Substitutions in an antibody Fv against a putative transcriptional regulator

The target is a putative transcriptional regulator from Thermoanaerobacteraceae.

Target sequence, possibly one domain of the protein: MKNTKRINLIRIRKNNGLKVKDIANLLGISMSHYYKIEEGIRNPNLETSIKLSKILGSTIEELFSIDKLDDSSQKAV

Starting heavy (HC) and light (LC) variable domains, each numbered sequentially: VH: EVQLQESGAELMKPGASVKISCKATGYDFKDDDIEWIKQRPGHSLEWIGEIDPGDGQKYYNEKVKGKVTFTADASSNTAYMQLSSLTSEDSAVYYCARDEQGDFYWGQGTTLTVSS VL: DIELTQSPATLSVTPGDSVSLSCRASQSVGNSLHWYQQKSHESPRLLIKYASSLESGIPSRFSGSGSGTDFTLSINSVETEDFGVYFCQQGKSQNITFGGGTKLDIK

Co-folded model of the target and the binder:
């Protein structure tokens, strides 16, 4: 069992058909840096978070929240 | 074949500075972080820190704050570690390693000897 | 920091013996634990990644198991080329740490 993984981020990336290399290139960071973000070892800075939201078509809250029922999808409304 | 070639052994006096190089071949240098690890004789391995060669972000072990500086040069596929204010405690083998999603591929090591 | 404790410190065996080496983490690392072999005057060599995944080119007599805090490296039928120091490394935290190592000696 893997702990602290950002399961929502991983799922949404895969649903967008993107490999780790693809999204790292789009972000301008190394694959290992991006991997550490997915594993919860490293938090993205604001700029990287905004790029990630645009690339994946999801809110920052959706990408980085823990998904039980998640939902923080009501955060705006 | 992935290879990390480190610079040669160094004999230094206390108080000096040294810059160790790590040249990467066989993969896209910007794809993976470069890790730096210290091994003193008879001791375990100690993580010094890492650099993202894509954007130059650096992360240091708190224990080496102020001692160590990382840089990376994408045009030469080379990462560098500078150690300042050398003491006998800095005598060790220093490894660079390519971090491929948690898998480390190690250079041959650079032996640093600091003697008065 | 996540402390990794390896045991035993030294293990003396005869070629052909099967052995198990232990690594215990001070807090859960999930499966983010890797095993290395280091021979005298050489850089470390990755054997097992993510607790149980055998690195390409490593003989199948090596295997890894465990998760969370307790991990084991197993060597089935030790060969003379297997003698050296084995250490574990966790990659769960930003501050990567290594175990103290287990020396595998010929009896």
């Amino acid at each position: 069992m893997k702990n602290t993984k950002r399961i929502n981020l991983i799922r949404i990336r895969k649903n967008n058909g993107l490999k780790v290399k693809d999204i790292a290139n789009l972000l301008g960071i190394s694959m290992s840096h991006y991997y550490k973000i997915e594993e919860g070892i490293r938090n993205p800075n604001l700029e990287t978070s905004i790029k990630l939201s645009k690339i994946l078509g999801s809110t920052i809250e959706e990408l980085f929240s823990i998904d039980k029922l998640d939902d923080s999808s009501q955060k705006a409304v | 074949e992935v290879q990390l070639q480190e610079s040669g052994a160094e004999l230094m006096k206390p108080g000096a500075s040294v810059k160790i190089s790590c040249k990467a071949t066989g993969y896209d240098f910007k794809d993976d972080d470069i890790e730096w690890i210290k091994q003193r004789p008879g001791h375990s391995l100690e993580w010094i820190g890492e650099i993202d060669p894509g954007d130059g972000q650096k992360y240091y072990n708190e224990k080496v704050k102020g001692k160590v500086t990382f840089t990376a040069d994408a045009s030469s596929n080379t990462a560098y570690m500078q150690l300042s204010s050398l003491t006998s405690e800095d005598s060790a083998v220093y490894y660079c390693a390519r971090d491929e999603q948690g898998d480390f591929y190690w250079g041959q090591g650079t032996t640093l000897t600091v003697s008065s | 920091d996540i402390e990794l404790t390896q045991s035993p410190a030294t293990l003396s065996v005869t070629p052909g013996d099967s052995v198990s080496l232990s690594c215990r983490a001070s807090q859960s690392v999930g499966n983010s634990l890797h095993w290395y072999q280091q021979k005298s005057h050489e850089s470390p060599r990755l054997l097992i990644k993510y607790a149980s995944s055998l690195e390409s080119g490593i003989p199948s007599r090596f295997s890894g198991s465990g998760s969370g805090t307790d991990f084991t490296l197993s060597i089935n039928s030790v060969e003379t080329e297997d003698f050296g120091v084995y250490f574990c490394q966790q990659g769960k935290s930003q501050n990567i740490t290594f175990g103290g190592g287990t020396k595998l000696d010929i009896k």

All structures here are predicted, and the binding outcomes are computed from them rather than measured.

Q: The starting design is the first reference. What does HC Lys58Thr, in CDR-H2, do to it?

A: The substitution is predicted to be harmless but no help. Neither lysine nor threonine keeps a contact with the target, which probably explains why losing the charge goes unnoticed. The reference is unchanged.

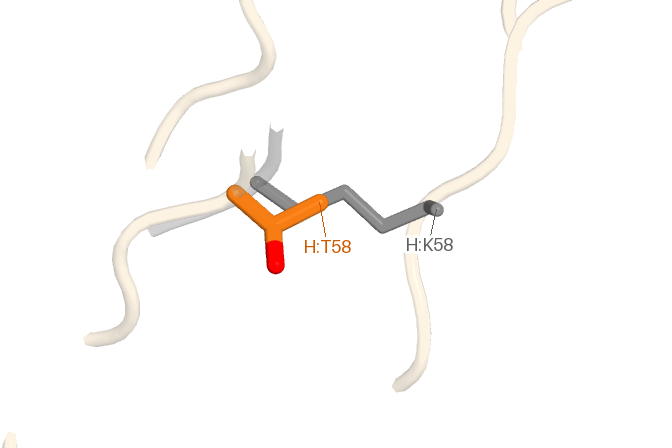
HC Lys58Thr, with the old side chain gray and the new one orange; target residues are blue in close-ups, but none is near enough to appear here. Throughout, dashed lines are the polar contacts of just the one model drawn; the text counts only contacts that most of the models share.

Q: How does HC Asp52Ser, also in CDR-H2, fare?

A: It is computed to be unfavorable. The aspartate lies against target Ser30 and His33, hydrogen bonding to the histidine and to the serine's backbone. A shorter, neutral side chain may be unable to bridge the two, but this candidate cannot be placed reliably on the target, so its contacts are unknown. The aspartate stays.

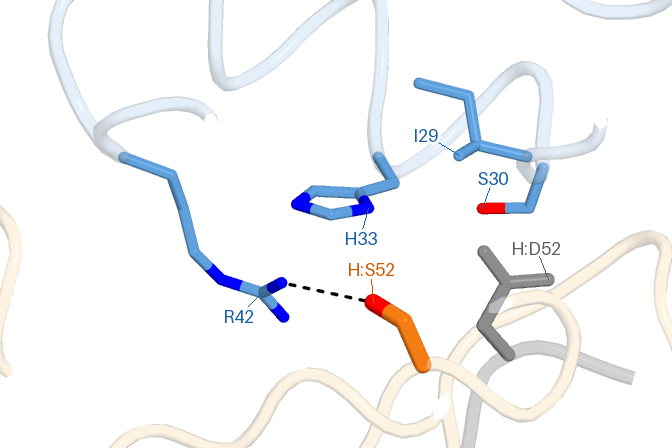
HC Asp52Ser with target Ile29, Ser30, His33 and Arg42.

Q: What follows from LC Gly30Ser in CDR-L1?

A: Serine is predicted to be tolerated, without advantage, and is not adopted. The glycine only grazes target Met1, and serine finds no lasting partner. A backbone hydrogen bond appears elsewhere, between HC Asp31 and target Ser32, with no evident benefit.

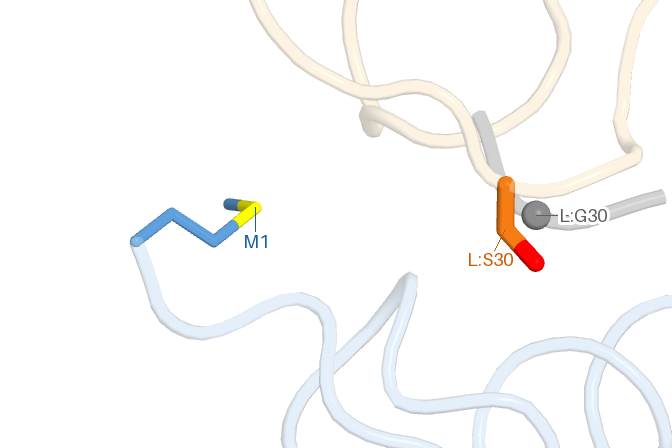
LC Gly30Ser with target Met1.

Q: The next candidate combines HC Asp32Leu in CDR-H1 with LC Gln94Asn in CDR-L3. What is the result?

A: The pair is predicted to boost binding, and this candidate becomes the reference. Leucine, like the aspartate before it, only brushes target Ser30, Met31 and Ser32. At LC 94, a glutamine loosely adjoining target Ile41 and Arg42 gives way to an asparagine that hydrogen bonds to that arginine. Meanwhile, HC Asp33 loses a hydrogen bond to target Ser32 and its salt bridge to target Arg42. Neither substitution can be credited alone.

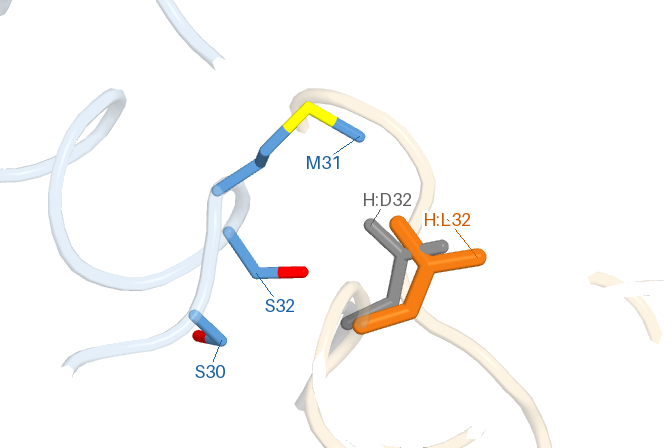
HC Asp32Leu with target Ser30, Met31 and Ser32.

Q: What happens when CDR-H1 receives both HC Asp28Thr and HC Leu32Phe?

A: The calculation disfavors the combination, and it is dropped. HC 28 has no consistent contact in either form. Phenylalanine rests more fully on target Met31 than leucine does, and HC Asp33 regains its salt bridge to target Arg42, but HC Asp99 loses its close fit with target Ser32. The ring may disturb its neighbors, or the lost negative charge may matter; the two effects cannot be separated.

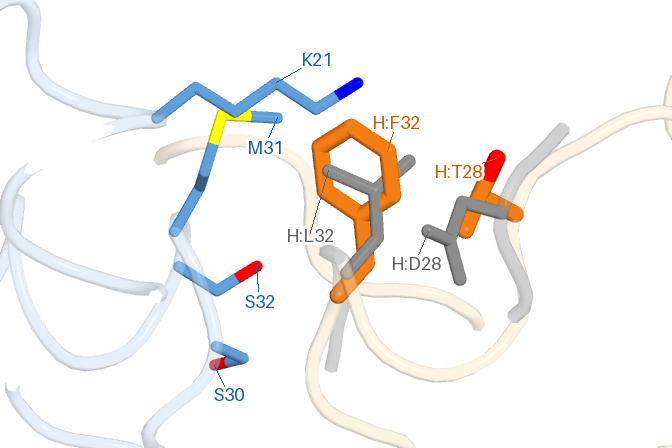
HC Leu32Phe and HC Asp28Thr with target Lys21, Ser30, Met31 and Ser32.

Q: LC Tyr50Glu puts an acid in CDR-L2. How does it compare with the reference?

A: The exchange is computed to be neutral. The tyrosine hydrogen bonds to target Tyr35, whereas glutamate hardly reaches it. That bond therefore seems dispensable here, but with nothing gained, the reference keeps tyrosine.

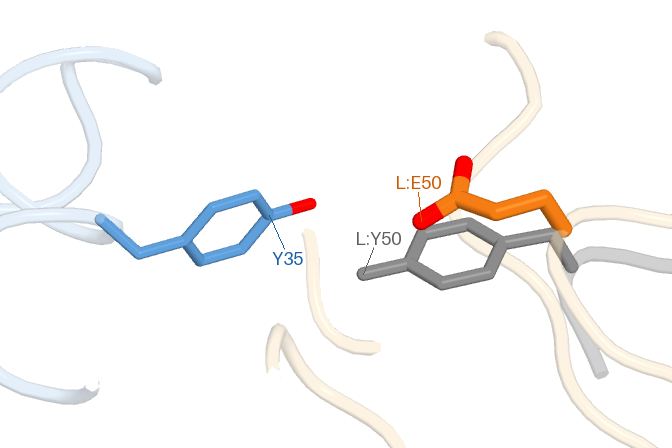
LC Tyr50Glu with target Tyr35.

Q: HC Glu50Gln turns a CDR-H2 acid into its amide. What is the effect?

A: It is predicted to diminish binding. Glutamate forms salt bridges with target Lys36 and Arg42, and glutamine reaches the same residues through hydrogen bonds only. Because size and partners are preserved, the negative charge is probably what counts. Glutamate is retained.

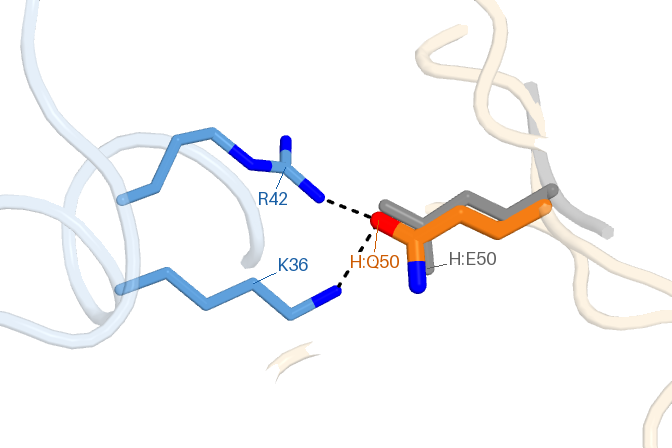
HC Glu50Gln with target Lys36 and Arg42.

Q: What does HC Asp33Ser do in CDR-H1?

A: This substitution is predicted to be harmful and is left out. The aspartate hydrogen bonds to target Ser30, sits against target Ser32 and forms a salt bridge with target Lys36. Serine preserves only the backbone hydrogen bond to target Ser32. Nearby, HC Asp52 gains a hydrogen bond to target Ser30 but eases away from target Ile29. A small hydroxyl apparently cannot cover the carboxylate's several roles.

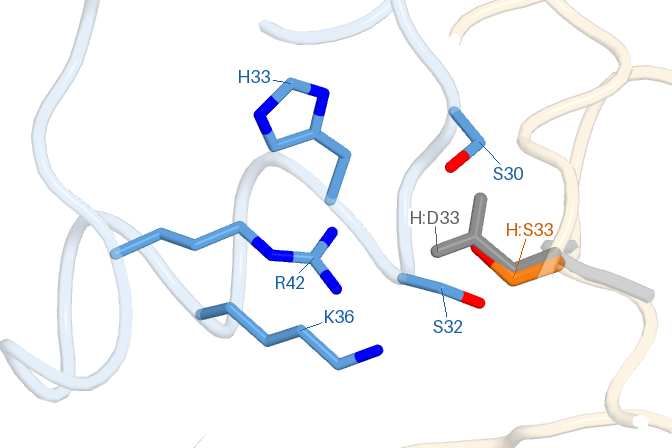
HC Asp33Ser with target Ser30, Ser32, His33, Lys36 and Arg42.

Q: How does HC Asp55Ser fare in CDR-H2?

A: It is strongly favored by the calculation and enters the reference. Both residues make only glancing contact with target Gly28, Ile29 and His33. The differences lie elsewhere: HC Asp52 and HC Gln57 now settle against target His33, while LC Asn94 loses a hydrogen bond to target Arg42. A smaller, uncharged residue plausibly lets CDR-H2 fit more closely around the histidine.

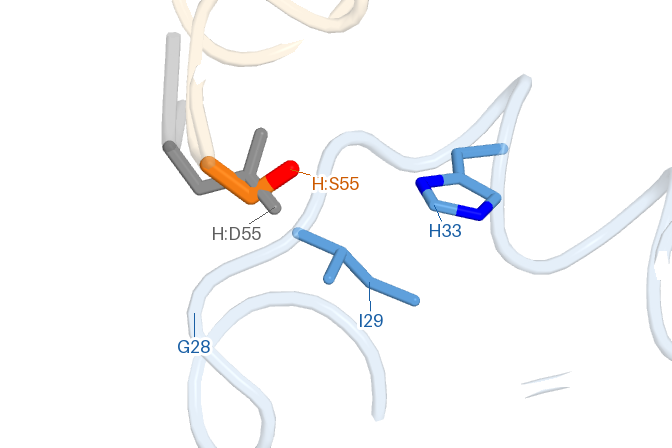
HC Asp55Ser with target Gly28, Ile29 and His33.

Q: What comes of LC Ser32Tyr in CDR-L1?

A: Tyrosine is computed to be unfavorable, so serine remains. The serine has no regular target partner, while tyrosine hydrogen bonds to target Glu39 and leans on target Ile41. These added contacts do not explain the result, a reminder that touching more of the target is no guarantee of improvement.

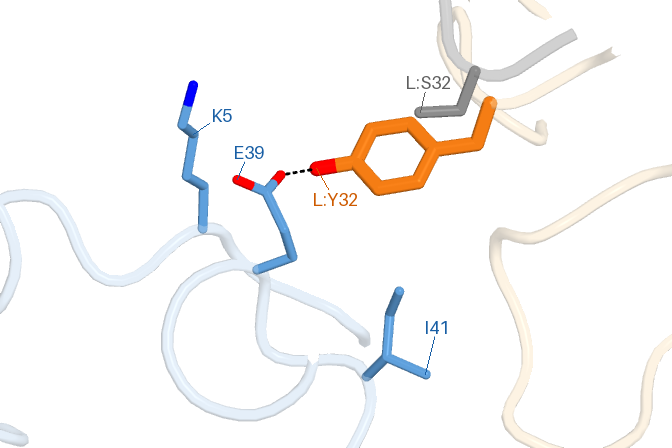
LC Ser32Tyr with target Lys5, Glu39 and Ile41.

Q: What is the outcome of HC Glu35Gln in CDR-H1?

A: It is predicted to be severely damaging and is discarded. The glutamate's salt bridge with target Lys36 dwindles to a faint contact. HC Gln57 also loses its fit against target His33, although LC Asn94 recovers a hydrogen bond to target Arg42. Glutamine is nearly the same size as glutamate, so the lysine appears to need a charged partner here.

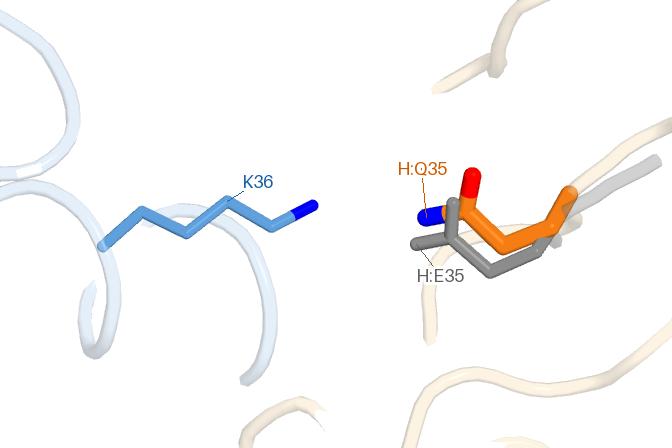
HC Glu35Gln with target Lys36.

Q: How does the reference respond to HC Asp31Asn, in the same loop?

A: Binding is predicted to diminish, and the aspartate stays. Asparagine still lies against target Met31 and keeps the backbone hydrogen bond to it, but the salt bridge to target Lys21 disappears. A new backbone bond to target Ser32 and closer contact between HC Ser55 and target Ile29 seem insufficient to replace that charge pair.

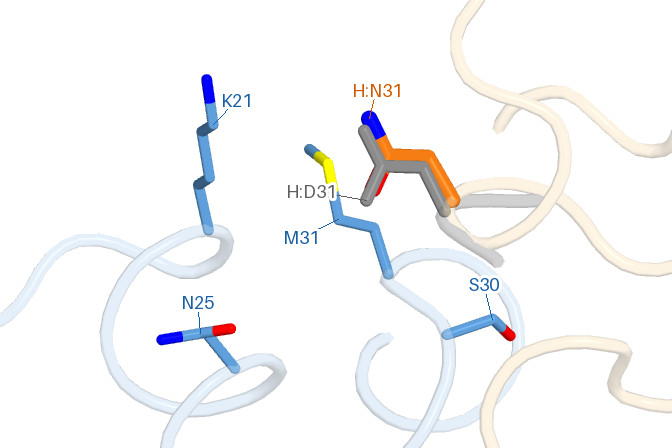
HC Asp31Asn with target Lys21, Asn25, Ser30 and Met31.

Q: HC Ser55Thr adds a methyl group in CDR-H2. What does that do?

A: The calculation strongly disfavors it, so serine is kept. Where serine skims target Gly28, Ile29 and His33, threonine presses against the isoleucine, and HC Asp52 loses its snug contact with target Ile29 and His33. Since both aspartate and threonine do much worse than serine, the likely constraint is space rather than charge alone.

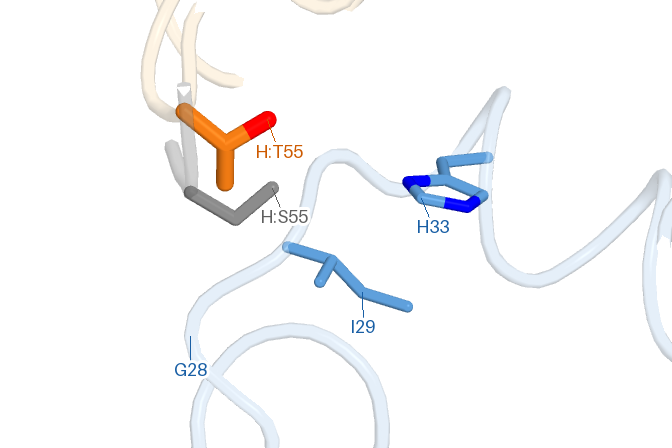
HC Ser55Thr with target Gly28, Ile29 and His33.

Q: What results from pairing HC Gln101Gly in CDR-H3 with LC Asn94Gln in CDR-L3?

A: Together they are predicted to be harmful, and neither is carried forward. HC Gln101 lies along target Tyr35, a contact that glycine almost entirely gives up. At LC 94, either residue makes a backbone hydrogen bond to target Arg42. Lost contact with the tyrosine is a plausible cause, but the LC reversion may also contribute.

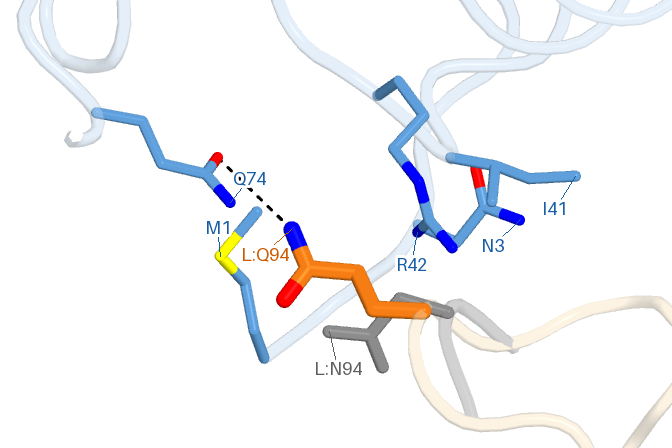
LC Asn94Gln with target Met1, Asn3, Ile41, Arg42 and Gln74.

Q: How does HC Gly102Leu fare in CDR-H3?

A: Leucine is predicted to be advantageous and joins the reference. Glycine makes no sustained contact, whereas leucine nestles against target Tyr35, Lys36 and Ile41. An aromatic ring, a lysine's hydrocarbon stem and an isoleucine all offer nonpolar surface, and covering it probably accounts for the gain.

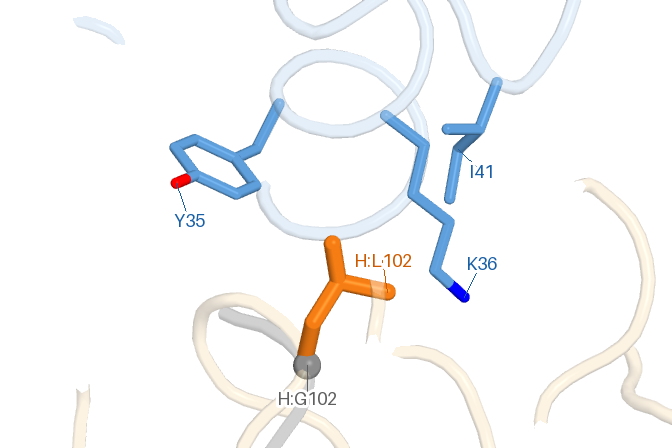
HC Gly102Leu with target Tyr35, Lys36 and Ile41.

Q: What is the effect of HC Asp99Pro, also in CDR-H3?

A: Proline is computed to be highly unfavorable and is rejected. The aspartate forms a salt bridge with target Lys36 and rests against target Ser32, with which it makes a backbone hydrogen bond. Proline retains only a slight touch on that serine. HC Glu50 also fits less closely against target Lys36, and hydrogen bonds vanish from LC Tyr50 to target Tyr35 and from LC Asn94 to target Asn3. Such scattered losses suggest that proline's rigid ring distorts the loop, on top of the lost charge.

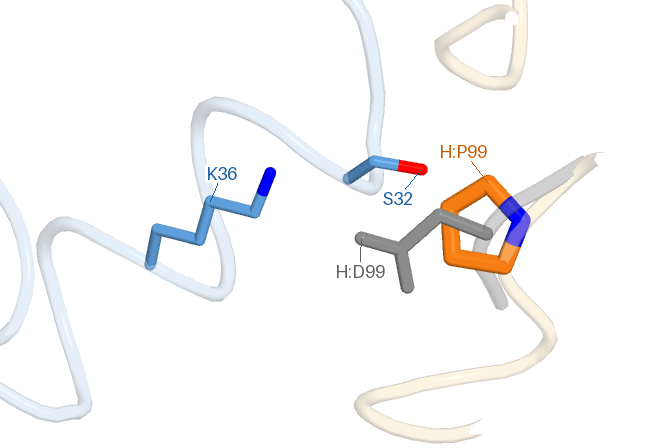
HC Asp99Pro with target Ser32 and Lys36.

Q: What happens with HC Gln101Glu in CDR-H3 plus LC Lys92His in CDR-L3?

A: The pair is predicted to be tolerated, with no gain, and the reference stands. Glutamate lies along target Tyr35 as glutamine does. Histidine gives up the lysine's hydrogen bonds with target Asn3 and only grazes that residue and target Ile41. Those bonds may matter little, or the two substitutions may offset each other.

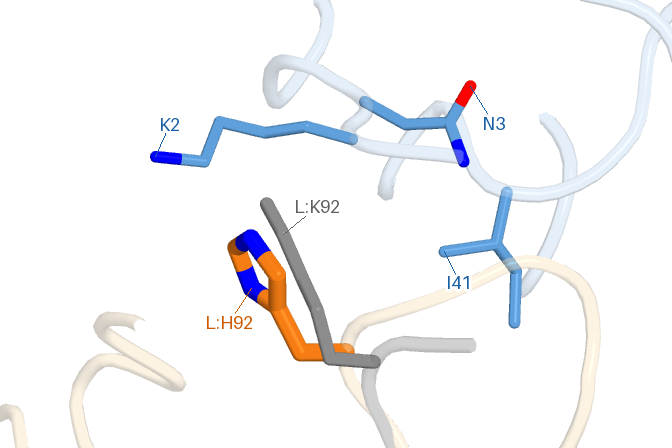
LC Lys92His with target Lys2, Asn3 and Ile41.

The best design overall carries HC Asp32Leu, HC Asp55Ser, HC Gly102Leu and LC Gln94Asn. It is strongly favored over the starting design by the calculation, and its interface is predicted with confidence.

Final sequences: VH: EVQLQESGAELMKPGASVKISCKATGYDFKDLDIEWIKQRPGHSLEWIGEIDPGSGQKYYNEKVKGKVTFTADASSNTAYMQLSSLTSEDSAVYYCARDEQLDFYWGQGTTLTVSS VL: DIELTQSPATLSVTPGDSVSLSCRASQSVGNSLHWYQQKSHESPRLLIKYASSLESGIPSRFSGSGSGTDFTLSINSVETEDFGVYFCQQGKSNNITFGGGTKLDIK

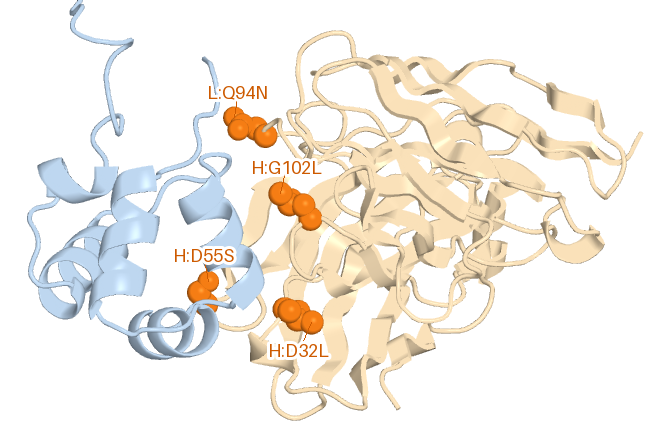
The final complex, with the target pale blue, the binder pale orange and the side chains that differ from the start as orange spheres.

Above all, the predictions favor acids facing this target's basic residues. HC Asp33, Glu35, Glu50 and Asp99 surround target Lys36, HC Glu50 also reaches target Arg42, and HC Asp31 pairs with target Lys21. They also favor aspartate at HC 52 for hydrogen bonding to target Ser30 and His33, with a small serine at HC 55 that appears to leave it room.

In CDR-H3, the calculation prefers a nonpolar leucine at HC 102, against target Tyr35, Lys36 and Ile41, and possibly a side chain at HC 101 long enough to meet that tyrosine. HC Leu32 and LC Asn94 are supported only as a pair. HC 58, LC 30 and LC 50 accept the substitutions tried.

The predictions argue against neutralizing the salt-bridging acids, even with similar-sized amides, and especially against glutamine at HC 35 or proline at HC 99. They also disfavor aspartate or threonine at HC 55, tyrosine at LC 32, and phenylalanine at HC 32 combined with threonine at HC 28.